User: The target is the transposase helix-turn-helix domain-containing protein from Acanthoscelides obtectus, and the binder is a nanobody.
Target sequence: MINICRKSFGEFYHLYRDARKYPEKFYEYLRMSKESFDLLLSHLDPYLCGIGTNFRERISAEQRLVITLRFLATGESYRSLALHFRLGVATVSNIVNHTCMVIWDTMKSDYLPKPTQATLG
Starting nanobody, numbered straight along the chain: QVQLVESGGGLVRTGGSLRLSCAASGSDLRHSVFKWYRQAPGLQREWIATILTPFLPAYASSVEGRFTGSRENEETVYLYLNNLEPEDTAVYYCEVVDPRSRASYWGQGTQVTVSS
The structures and the binding outcomes here are all computational estimates; none has been measured. Take P99W/R102F first, two replacements in the CDR3 loop. What do they do?

Reply: The modelled interface deteriorates badly, so the starting design remains the running best. There, the binder's P99 lies against N97 of the target and R102 against S93. With W99 and F102, the prediction no longer settles on a reliable placement, so there are no new contacts to compare. Two bulky aromatics may suit this polar spot poorly, but the pair can't be separated.

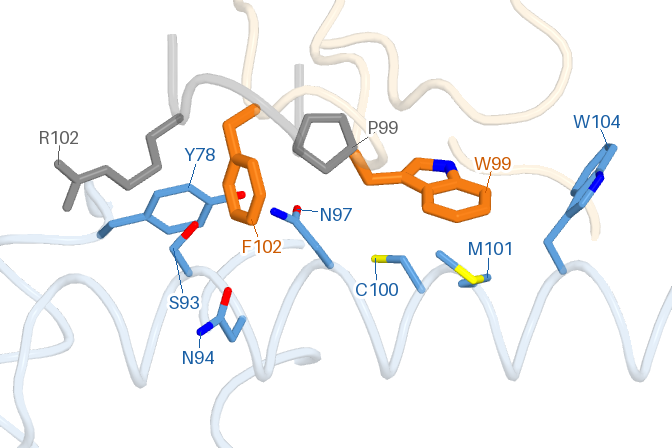
P99W/R102F near target residues N94, N97, M101 and W104, with old side chains gray, new ones orange and the target blue. The close-ups each come from a single predicted structure, whose polar contacts are dashed; a bond that most other predictions lack is treated as absent in the text.

User: What about P54L, in the CDR2 loop of the starting design?

Reply: This one is predicted to bind much more weakly, and it is not kept. P54 has no lasting contact with the target to begin with, and L54 leaves the complex without a trustworthy pose. Proline is rigid and leucine is flexible, so the loop's shape may matter, but the contacts don't explain the loss.

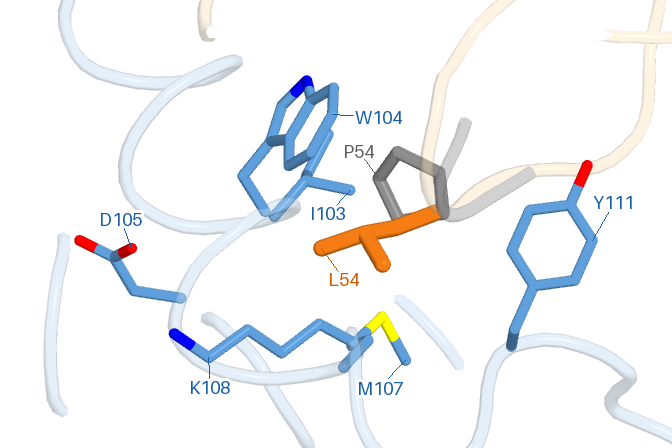
P54L laid onto the earlier design's pose, near target residues I103, W104, M107 and Y111.

User: Back to position 99, with a smaller change: P99L alone.

Reply: The modelled interface improves, and P99L becomes the running best. P99 touches only N97, whereas L99 reaches N97, C100 and M101. The binder's R102 also gains N94 and N97, while V33 gives up F71. A plausible reason is that leucine offers more nonpolar surface to C100 and M101 than proline does.

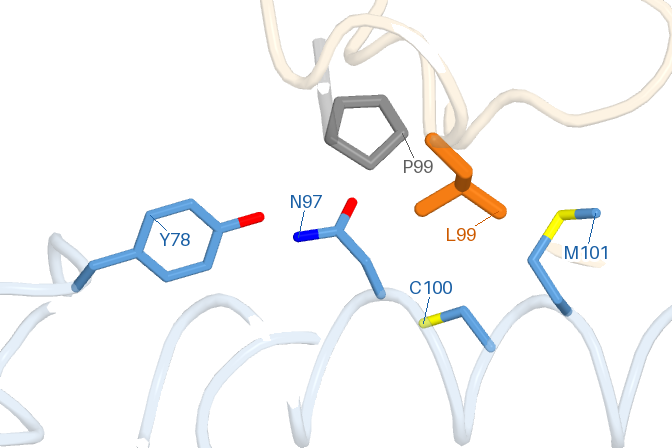
P99L beside target residues N97, C100 and M101.

User: If leucine fills that spot, what does a larger side chain do? Consider L99W.

Reply: It is predicted to bind far more weakly, so L99 stays. W99 keeps all three of leucine's contacts and adds W104, so the loss is not for want of contact at this position. The cost shows up nearby: the binder's H31 loses M101 and R71 loses W104. Tryptophan's bulk probably crowds those neighbors.

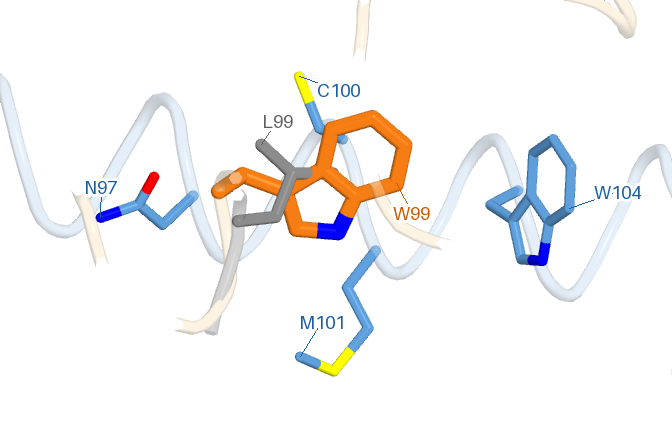
L99W beside target residues N97, C100, M101 and W104.

User: Now T50L, in CDR2. Threonine and leucine are similar in size but not in polarity.

Reply: The modelled interface deteriorates sharply, and the running best is unchanged. T50 rests on L72 and its side chain hydrogen-bonds to that residue's backbone. Leucine cannot make that bond, and the prediction finds no dependable pose for the variant. Losing the hydrogen bond is the likeliest reason, even though L72 itself is greasy.

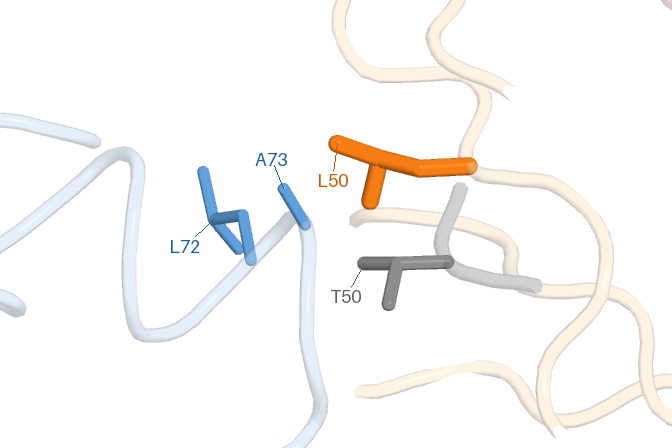
T50L near target residues L72 and A73.

User: A58F puts a large aromatic near the end of CDR2. How does it fare?

Reply: It is predicted to bind more tightly, and it joins P99L in the running best. A58 meets only A73. F58 covers M32, L69, L72 and A73, a mostly nonpolar patch of the target. Alanine is too short to use that surface, so the gain probably comes from the added nonpolar contact.

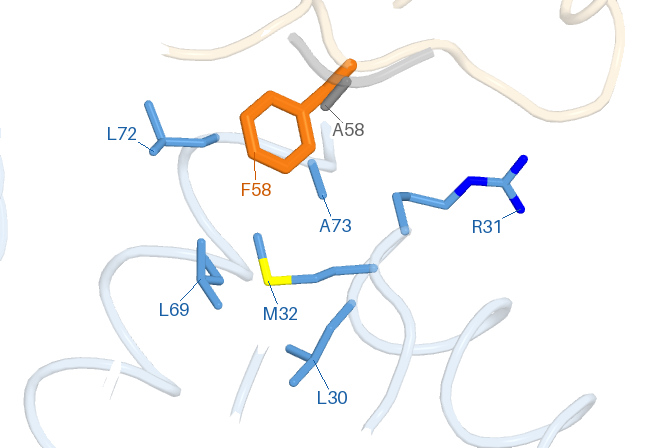
A58F over target residues M32, L69, L72 and A73.

User: Next, T53M/R102Q, one replacement in CDR2 and one in CDR3.

Reply: The two together leave the predicted binding about level, so neither is adopted. M53 sits against W104 just as T53 does. R102 hydrogen-bonds to N94 and lies against N94 and N97; Q102 hydrogen-bonds to S93 and N94 and rests on S93. Glutamine is polar too, which may be why it can stand in for arginine here, though a small effect of either replacement could be hidden by the other.

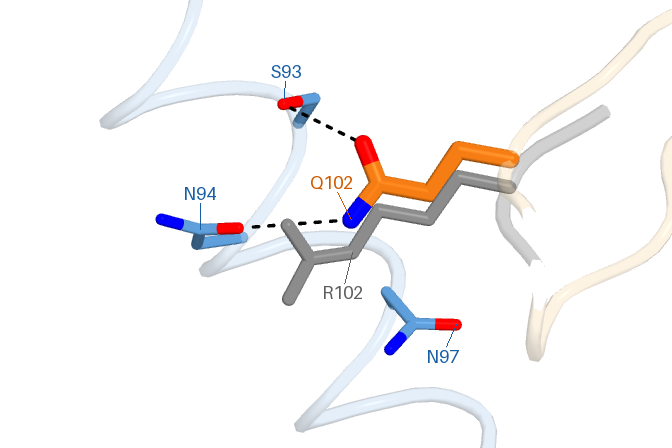
R102Q, from the T53M/R102Q design, near target residues S93, N94 and N97.

User: And H31Y, in CDR1?

Reply: There is no real change in the modelled interface, and H31 is retained. H31 lies against M101 and W104 and hydrogen-bonds to W104. Y31 keeps both neighbors, adds D105, and makes its hydrogen bond there instead. Both side chains are ring-shaped and can hydrogen-bond, which may be why they come out even.

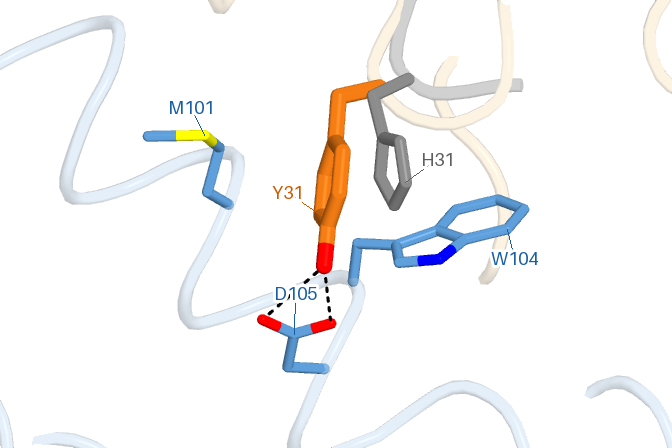
H31Y beside target residues M101, W104 and D105.

User: V33Y, also in CDR1, swaps a small nonpolar side chain for a large one with a hydroxyl.

Reply: Predicted binding becomes far weaker, and V33 stays. Y33 still rests on L72, as V33 does, but the surroundings suffer. The side chain of the binder's K35 loses its hydrogen bonds to the backbone of F71 and T74, and L52 loses L72. A new hydrogen bond from the backbone of R30 to W104 doesn't make up for that. The larger ring probably disturbs its neighbors.

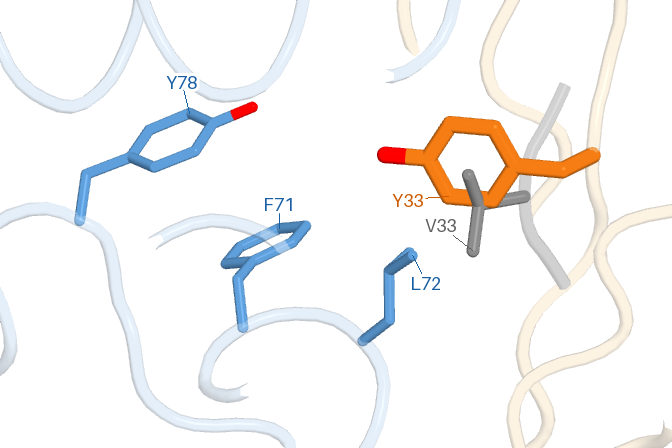
V33Y near target residues F71, L72 and Y78.

User: What does D98E do in CDR3, where the charge stays and the side chain lengthens?

Reply: Predicted binding holds steady, and D98 is kept. D98 only grazes N97, and E98 has no lasting contact with the target at all. With so little at stake, one more carbon seems to matter little.

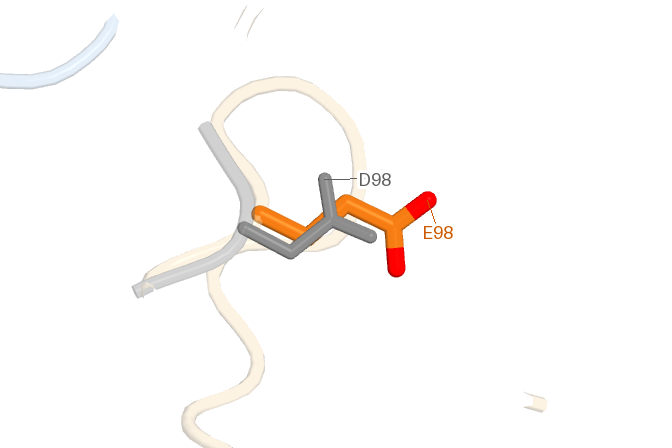
D98E, with no target residue close enough to be drawn.

User: Return to position 58. F58Y adds just a hydroxyl to the ring.

Reply: The modelled interface deteriorates, so F58 remains. Y58 keeps L72 and A73 but gives up M32 and L69, touching R31 instead. The polar hydroxyl is probably less at home on this greasy patch than phenylalanine's plain ring.

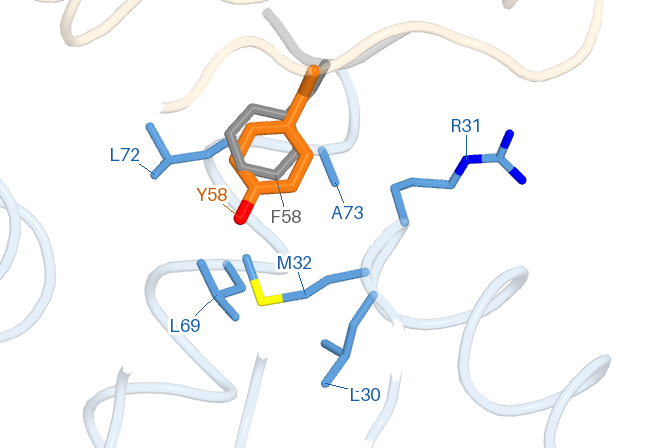
F58Y near target residues R31, M32, L69, L72 and A73.

User: T50P/F55L changes two CDR2 positions at once. What happens?

Reply: It is predicted to bind much more weakly, and the running best stands. T50 brings its hydrogen bond to the backbone of L72, while F55 lies against L40, L72, I103 and M107. Neither P50 nor L55 can be placed with any confidence. Proline, like leucine at position 50, cannot supply the side-chain hydrogen bond, which may account for much of the loss; what F55L contributes is unknown.

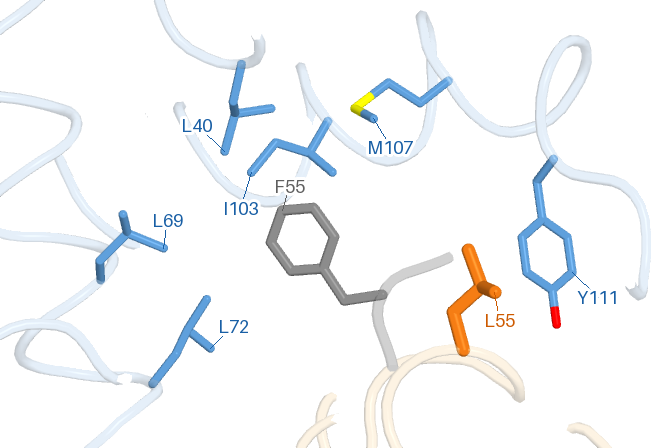
F55L, from the T50P/F55L design, laid onto the earlier design's pose near target residues L40, L72, I103 and M107.

User: D98N keeps the size at position 98 and removes the charge.

Reply: The outcome is a near tie, and D98 is kept. The faint touch on N97 disappears, just as it does with E98. Neither the charge nor the length of this side chain seems important, presumably because it does so little at the interface.

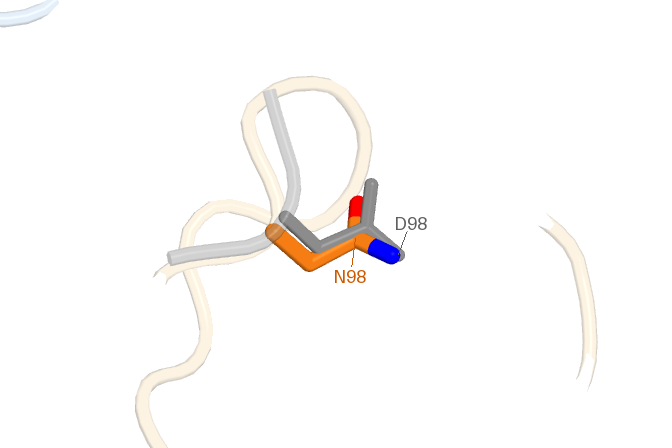
D98N, with no target residue close enough to be drawn.

User: L52S/P54I, both in CDR2: one shrinks a nonpolar side chain, the other replaces the proline.

Reply: The modelled interface neither gains nor loses noticeably, and the running best carries on. S52 gives up L52's contacts with L72 and C100. Meanwhile I54 meets C100, I103 and W104, where P54 meets I103 and M107. Nonpolar contact lost at one position may be offset at the other. Nearby contacts shift as well, with F58 losing L69 and F55 gaining it, so the separate effects stay unknown.

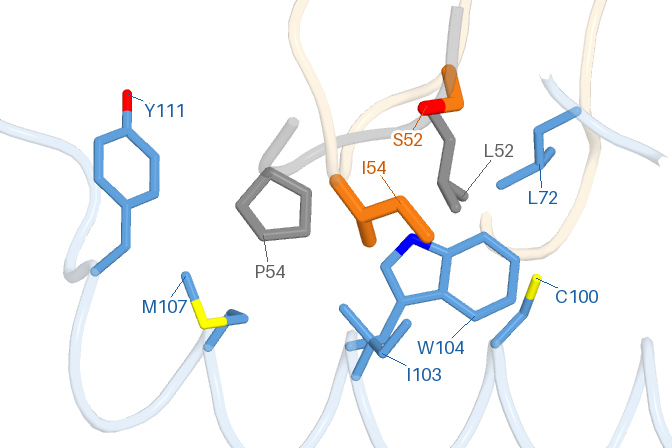
L52S/P54I near target residues L72, C100, I103, W104 and M107.

User: Now P57L/V97I, one replacement in CDR2 and one in CDR3.

Reply: This pair is predicted to bind more tightly, and both replacements enter the running best. P57 has no steady contact; L57 just reaches P115 and Q117. V97 makes slight contact with F71 and Y78, while I97 sits more firmly on F71 alone. The slightly larger nonpolar side chain at 97 may help, but the gain can't be assigned to either replacement, and L52 loses L72 along the way.

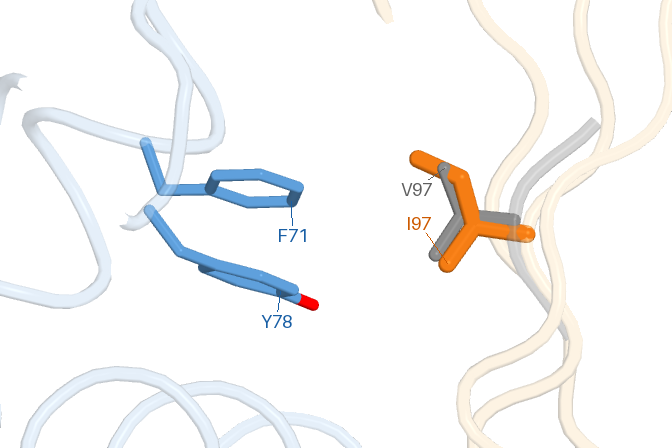
V97I, from the P57L/V97I design, near target residues F71 and Y78.

User: L52K/F55A puts a charge at 52 and removes the ring at 55. How does that do?

Reply: It is predicted to bind more weakly, so L52 and F55 both stay. L52 rests on C100 and I103, but K52 scarcely meets C100. F55 lies against S109 and L112, and A55 reaches nothing steadily. The whole binder also shifts, and H31 loses M101, W104 and its hydrogen bond to D105. Lost nonpolar contact is a reasonable explanation, with the blame unassigned between the two.

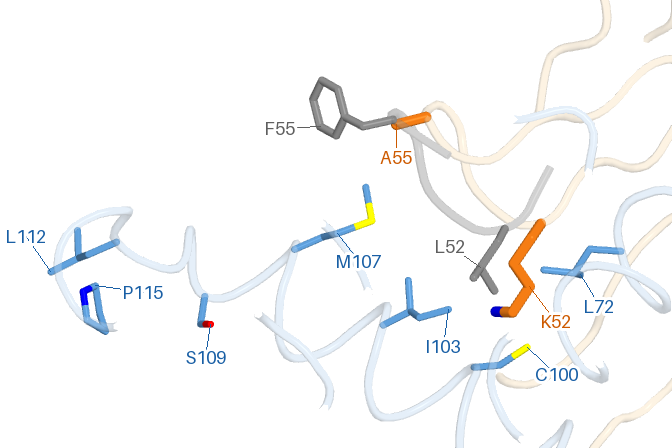
L52K/F55A near target residues C100, I103, S109 and L112.

User: And R30W, in CDR1?

Reply: Predicted binding is essentially unchanged, and R30 stays. R30 has a marginal contact with W104; W30 has equally marginal ones with W104 and K108. A large aromatic appears to gain little where it can't settle against the target.

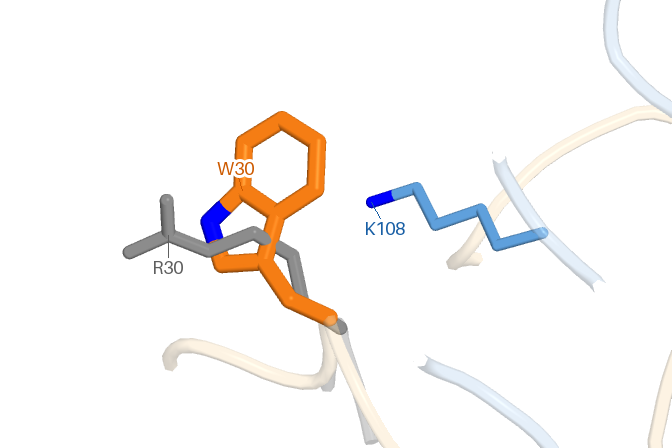
R30W near target residue K108.

User: So which design is best overall?

Reply: It is the one carrying P57L/A58F/V97I/P99L, predicted to bind far more tightly than the starting design.
Final nanobody: QVQLVESGGGLVRTGGSLRLSCAASGSDLRHSVFKWYRQAPGLQREWIATILTPFLLFYASSVEGRFTGSRENEETVYLYLNNLEPEDTAVYYCEVIDLRSRASYWGQGTQVTVSS

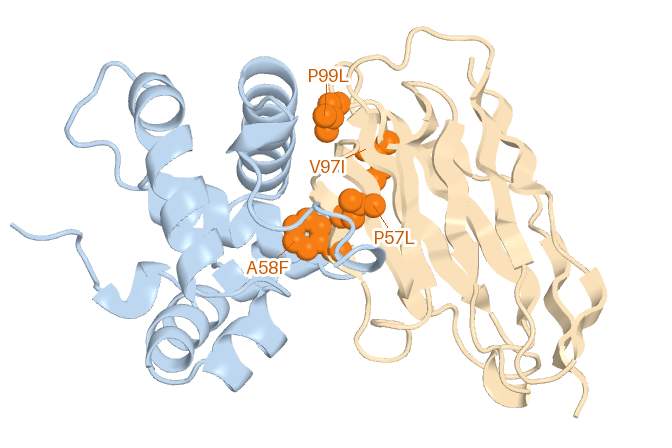
The whole final complex, with the target pale blue, the binder pale orange and the side chains that differ from the start shown as orange spheres.

User: What does this target want from a binder?

Reply: The predictions favor nonpolar side chains of the right size, backed by a few well-placed hydrogen bonds. Position 58 wants phenylalanine over M32, L69, L72 and A73; alanine and tyrosine both do less well. Position 99 wants leucine against N97, C100 and M101, since proline does less and tryptophan is too much. Position 33 favors small valine over tyrosine.

Position 50 should keep threonine, whose side chain bonds to the backbone of L72. Leucine fails there, and proline fails alongside F55L. K35, bonded to the backbone of F71 and T74, and E64, which pairs with R31's positive charge, look worth keeping, though neither was varied.

Other lessons are less certain. Isoleucine at 97 and leucine at 57 help as a pair. Keeping F55 looks prudent, but it was only ever changed together with a neighbor. At 54, leucine does badly alone, yet isoleucine is tolerated beside L52S. At 102, glutamine is tolerated beside T53M, while phenylalanine appears only in a failed pair. Positions 30, 31 and 98 accept the replacements tried with little change, so they offer freedom rather than gains.

Above all, avoid judging a replacement by its own contacts alone: W99 gains one and Y33 keeps its own, yet both are predicted to weaken binding as neighboring contacts are lost.